Q: The target is 4a-hydroxytetrahydrobiopterin dehydratase from a Nitrososphaerota archaeon: MKLSENQINEALKDLPGWTILDGKLHKTFTFVDFSTLFEFMYHVADSSQKLNHHPNMTSTWNTLTLDYDTWSLGHVISNHDMKAADAVENLYQEDDYADDNN

The starting design is an 84-residue minibinder: MTIADLVAAGRFRFDNLQHVSTEQAILLYRRMVALQRRKARDGADIVPMQELETGEIIVLVLRDDRIVDIYDLNGDPRTLPVAR

In silico complex, binder last:
């Protein structure tokens, strides 16, 4: 379902580092190396297939940028975008990509 | 031929993959893993590049900074028209 501006702002409170950029739900992730980036991108892609909701993915060296919107509703931000971003955050934090093993 | 030659020809981008689909991401990771034994055995570098016009991702095998093999994401050899 398309989200109102107030609904988007409330959802962003639970998604640290995510913003609205050019009308899309946006975040850039940084990794310790190249190999770790491709592994994470694989897991994001796998999760996206299961959710049937896909980001635009762009990688540059050790960063991955994800952008979500809902094309079928006219390039708006929907609850599907927020659920997908939450799944990505769970992957990122649970697998400890941001920090070493300590 | 080198990565610099491919970039100079203006057909491929280096260290930057734009608009990667989830299918491409899955295939790329699998291709990188499949080629990891060559990295371990031969000291080869494994590098993805993306064609600017089509968004196609290819995977290069480098030895001594020279391209020795090129594969598509399905693992099929790729021949580039400007290699000579």
């Amino acid at each position: 379902m398309k989200l109102s501006e107030n609904q988007i702002n409330e959802a962003l409170k639970d998604l640290p580092g995510w913003t609205i950029l050019d009308g899309k739900l946006h975040k850039t992730f940084t990794f310790v190396d190249f190999s770790t980036l491709f592994e994470f991108m694989y897991h994001v892609a796998d999760s996206s297939q299961k959710l049937n909701h896909h980001p635009n993915m762009t990688s540059t060296w050790n960063t991955l940028t994800l952008d979500y919107d809902t094309w079928s509703l006219g390039h708006v931000i929907s609850n599907h975008d927020m659920k997908a971003a939450d799944a990505v955050e769970n992957l990122y934090q649970e697998d400890d990509y941001a920090d070493d093993n300590n | 031929m080198t990565i610099a030659d491919l970039v100079a020809a203006g057909r491929f981008r280096f260290d930057n993959l734009q608009h990667v689909s989830t299918e491409q991401a899955i295939l790329l990771y699998r291709r990188m893993v499949a080629l990891q034994r060559r990295k371990a055995r031969d000291g080869a570098d494994i590098v993805p590049m993306q064609e600017l016009e089509t968004g196609e991702i290819i995977v290069l095998v480098l030895r001594d900074d020279r391209i020795v093999d090129i594969y598509d994401l399905n693992g099929d050899p790729r021949t580039l028209p400007v290699a000579r």

A: All structures and binding outcomes here are computed predictions, not experimental measurements.

Q: Is the V20L mutant predicted to hold the target more tightly?

A: Seemingly not; its grip loosens. Val20, in the binder's first strand, rests against target Met57 and shares a backbone hydrogen bond with it. The leucine mutant cannot be placed reliably, so the cause is unclear. The starting design remains the parent sequence.

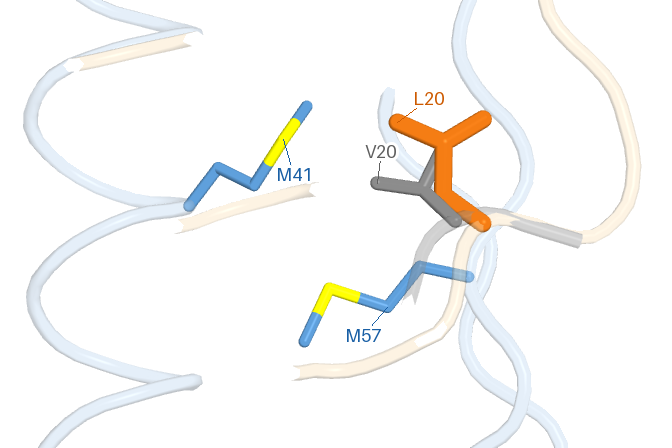
V20L is shown with the old side chain gray, the new one orange, and target Met41 and Met57 blue. Here and below, any dashes link polar atoms that lie close in one sampled model; only those that persist from model to model count as bonds in the text.

Q: Is predicted binding worse after M32F?

A: No, it is about the same. Either side chain reaches from the binder's second helix to target Phe38, and the ring apparently adds little. Methionine stays.

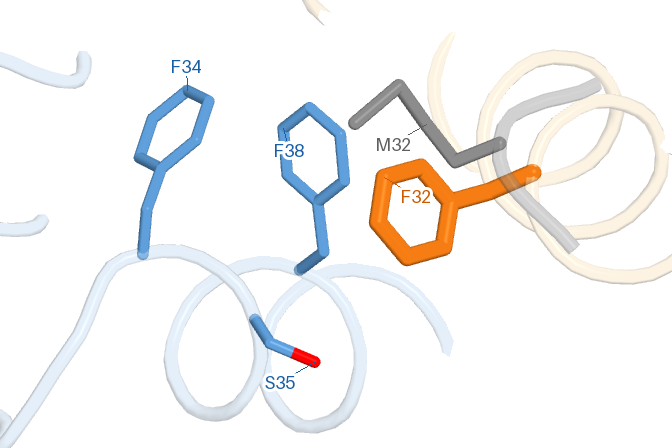
M32F is shown with target Phe34, Ser35 and Phe38.

Q: True or false: V20W/E23I/A25Y/R30Q would boost predicted affinity.

A: False; it drops sharply, and no dependable binding mode emerges. In the parent sequence, Val20 and Ala25 meet target Met57 and Met41 respectively, while binder Glu23 and Arg30 make little or no contact. The two large rings may crowd the interface, but no single edit can be blamed.

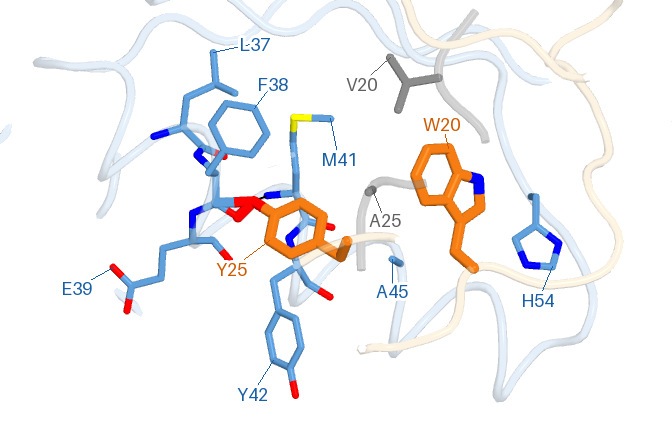
A25Y and V20W are shown with target residues including Phe38, Met41, Tyr42 and His54.

Q: Does L28K compromise modelled binding?

A: Yes, severely, leaving the binder's placement uncertain. Leu28, in its second helix, lies against target Phe38. Lysine would probably bury a charge at that nonpolar contact.

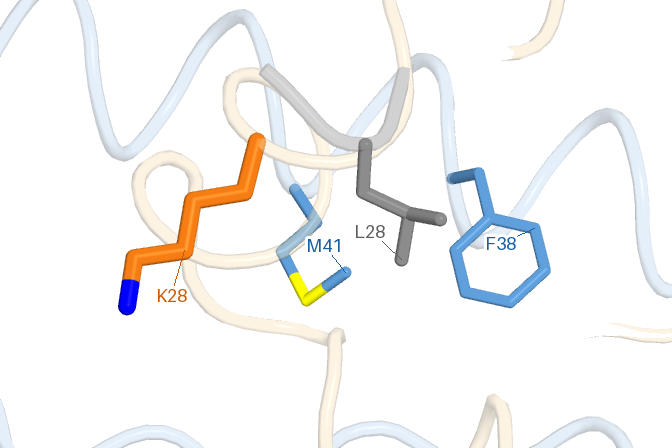
L28K is laid onto the earlier pose beside target Phe38 and Met41.

Q: Is T22F expected to tighten the binder's hold?

A: Seemingly not; it loosens greatly, with no reliable pose. Binder Thr22, in a loop, nestles against target Ala45, His54 and Met57 and hydrogen-bonds to the histidine. Phenylalanine lacks the hydroxyl and is probably too bulky.

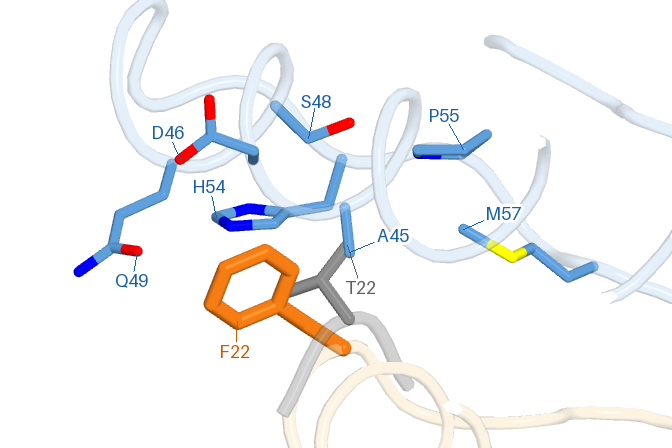
T22F is shown with target residues including Ala45, His54 and Met57.

Q: Does F14M/Q18L/Q36R/K39Y make a worse binder in the predictions?

A: No, a far better one, which becomes the parent sequence. Binder Gln18, in the first strand, only grazes target Met57 and Thr58, whereas leucine packs against target Phe38 and pairs its backbone with Ser59, taking that bond over from binder Leu17.

The other three positions start without lasting contacts. Now binder Met14 makes a backbone hydrogen bond to target Trp61, binder Arg36 brushes target Ser35, and binder Tyr39 remains unengaged. This mutant alone cannot apportion the credit.

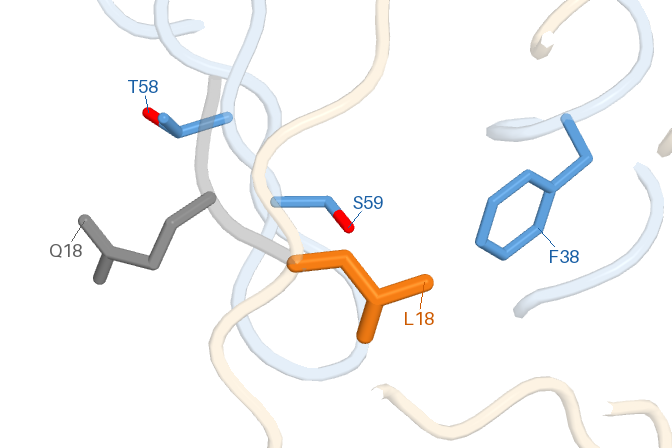
Q18L is shown with target Phe38, Thr58 and Ser59.

Q: True or false: Y29D would raise computed affinity.

A: False; it falls steeply, and the pose becomes uncertain. Tyr29, in the binder's second helix, spans target Phe38, Glu39 and Tyr42. Aspartate gives up that broad aromatic surface and may repel the glutamate.

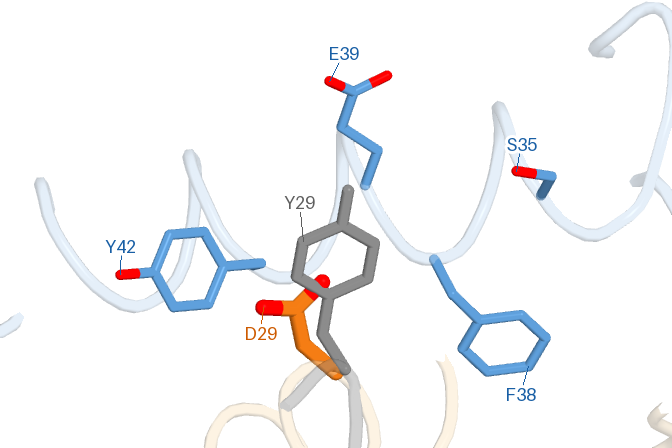
Y29D is laid onto the earlier pose beside target Ser35, Phe38, Glu39 and Tyr42.

Q: Does V47I compromise predicted binding?

A: No, it matches the parent sequence. Both side chains touch target Phe34 from the binder's second strand, so the extra carbon seems merely tolerated. Valine stays.

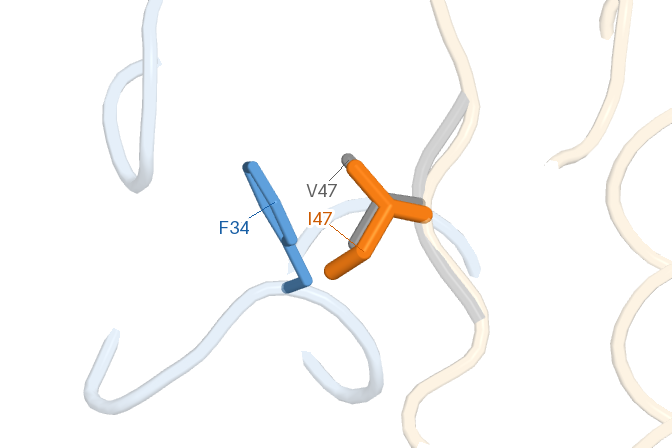
V47I is shown with target Phe34.

Q: Does the modelled F12L mutant hold on more tightly?

A: Seemingly yes, and the edit joins the parent sequence. Neither residue at this binder loop position touches the target consistently, so the contacts do not explain the gain.

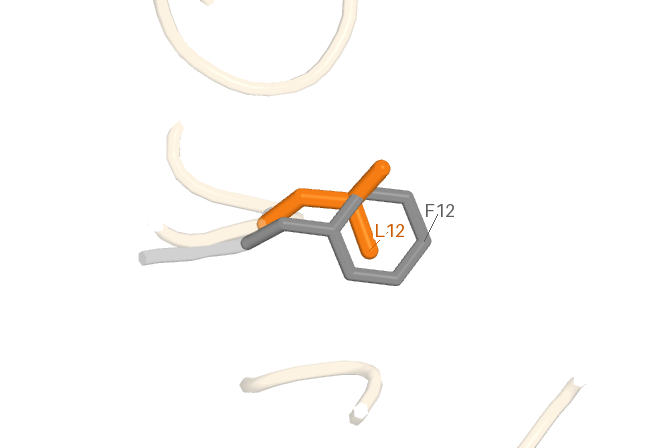
F12L is shown with no target residue close enough to draw.

Q: Is predicted binding worse with V20L in this parent sequence?

A: Yes, it is worse, so valine stays. Leucine preserves both the packing on target Met41 and the backbone bond to Met57. Nearby contacts shift, with binder Asp15 losing a hydrogen bond to target Trp61, which may contribute.

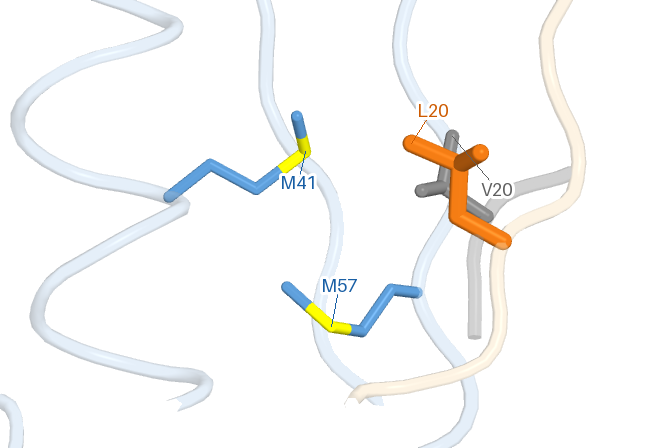
V20L is shown with target Met41 and Met57.

Q: True or false: L18Q would increase expected affinity.

A: False; it goes far down. Glutamine rests on target Thr58, giving up leucine's contacts with target Phe38 and Ser59. This reversal isolates binder Leu18 as an important part of the earlier combined edits, plausibly because its nonpolar side chain helps seat the strand.

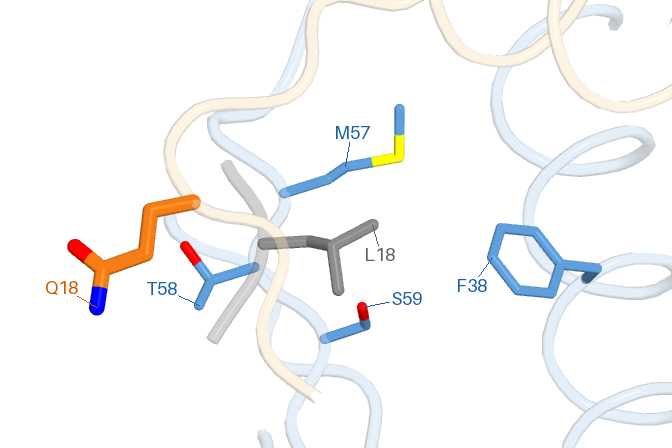
L18Q is shown with target Phe38, Met57, Thr58 and Ser59.

Q: Does V20H compromise computed binding?

A: Yes, badly, and no convincing complex emerges. Binder Val20 sits against target Met41 and pairs with the Met57 backbone. A polar ring probably suits these greasy neighbours poorly.

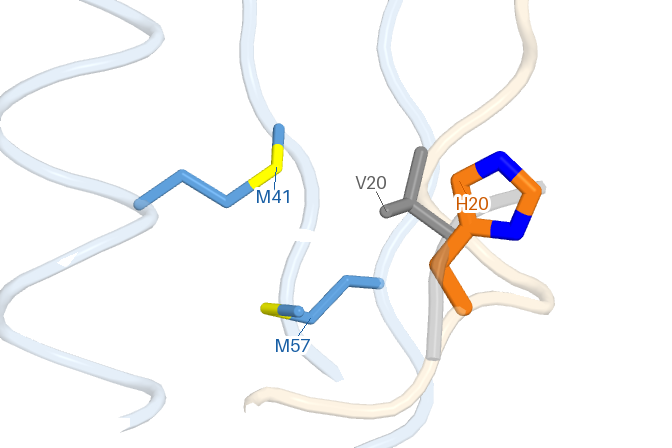
V20H is laid onto the earlier pose beside target Met41 and Met57.

Q: Is L18H predicted to give a firmer grip?

A: Seemingly not; the grip is much weaker. Like glutamine, histidine settles on target Thr58 and loses the Phe38 packing and Ser59 backbone bond, again suggesting a preference for a nonpolar side chain.

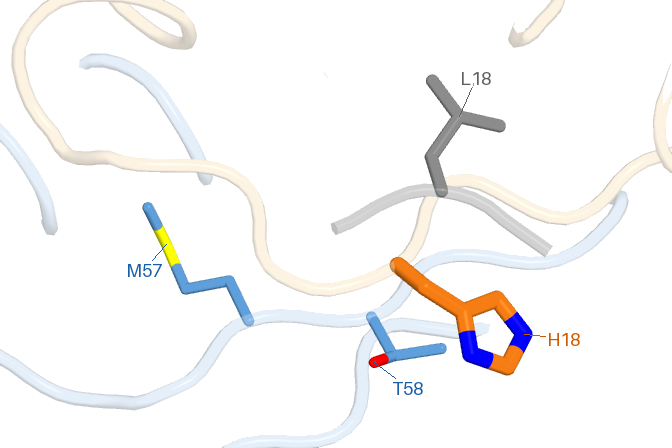
L18H is shown with target Met57 and Thr58, with the old binder laid onto the new pose.

Q: Is the binder expected to be worse after P48V?

A: No, predicted binding improves, and this becomes the parent sequence. Pro48, in the binder's second strand, contacts target Phe38, while valine reaches Phe34 too. Binder Ile3 also gains contact with target Trp61. Wider nonpolar coverage and valine's preference for strands may both help.

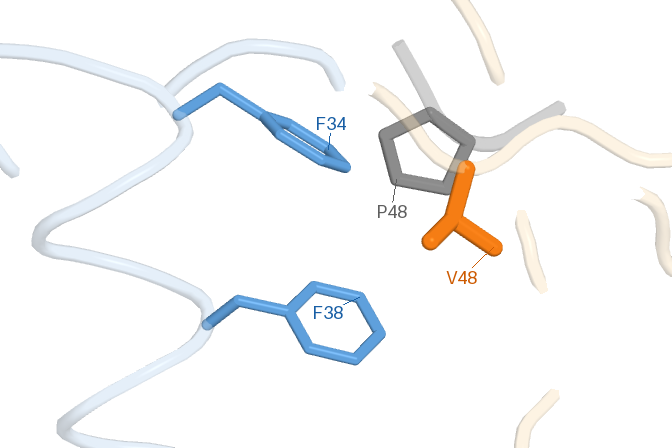
P48V is shown with target Phe34 and Phe38.

Q: True or false: V47M would boost modelled affinity.

A: False; it goes down. Binder Val47 now touches both target Phe34 and Trp61, but methionine keeps only Phe34. A compact, branched side chain may fit better between those rings.

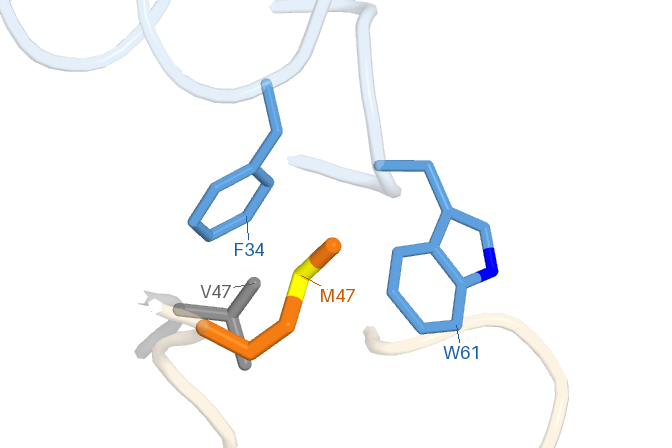
V47M is shown with target Phe34 and Trp61.

Q: Does V48L compromise predicted binding?

A: Yes, so valine stays. Leucine touches the same target residues, Phe34 and Phe38, leaving the loss unexplained by contacts. Its longer shape may fit less well.

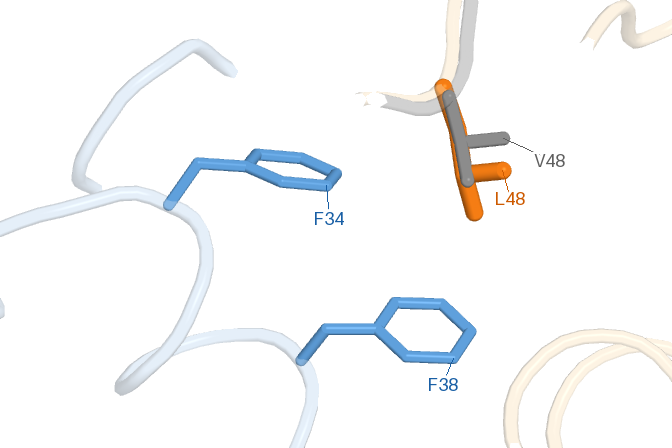
V48L is shown with target Phe34 and Phe38.

Q: With the present parent sequence, is V20L predicted to hold on more tightly?

A: Seemingly yes, and it is kept. Leucine now packs against target Phe38, replacing valine's Met41 contact and Met57 backbone bond, while binder Thr22 gains a hydrogen bond to target Gln49. Only P48V separates this mutant from the previous V20L mutant, so that edit may let leucine settle differently.

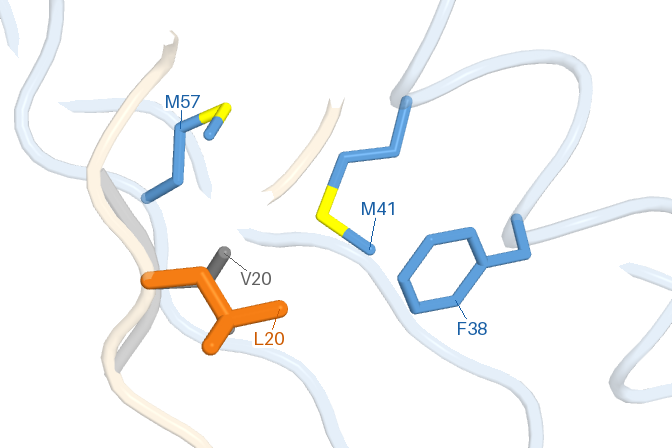
V20L is shown with target Phe38, Met41 and Met57.

Q: Which design is best overall?

A: The one carrying F12L/F14M/Q18L/V20L/Q36R/K39Y/P48V, which has a confidently modelled interface and far better predicted binding than the start. Its sequence is: MTIADLVAAGRLRMDNLLHLSTEQAILLYRRMVALRRRYARDGADIVVMQELETGEIIVLVLRDDRIVDIYDLNGDPRTLPVAR

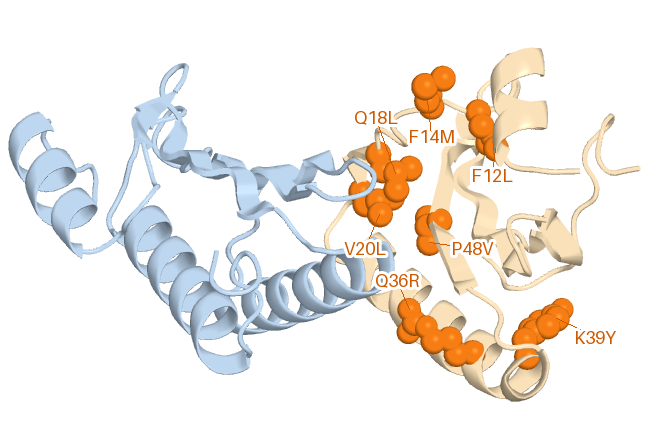
The final complex is shown with the target pale blue, the binder pale orange and the changed side chains as orange spheres.

Q: What does this target want from a binder?

A: The predictions favor nonpolar cover over target Phe34, Phe38 and Trp61. Binder Leu20, Leu28, Tyr29, Met32 and Val48 surround target Phe38, while binder Val47 bridges the other two rings. Valine does best at binder position 48, valine or isoleucine suits 47, and methionine or phenylalanine suits 32.

They also favor backbone pairing, from binder Leu18 to target Ser59 and from binder Asp15 to target Trp61, along with a small hydrogen-bonding residue like binder Thr22 beside target His54.

They disfavor charge at binder positions 28 and 29, polar side chains at 18 and 20, a bulky ring at 22, methionine at 47 and leucine at 48. Leucine at 20 is favored only once binder Val48 is present, so those positions are best judged together.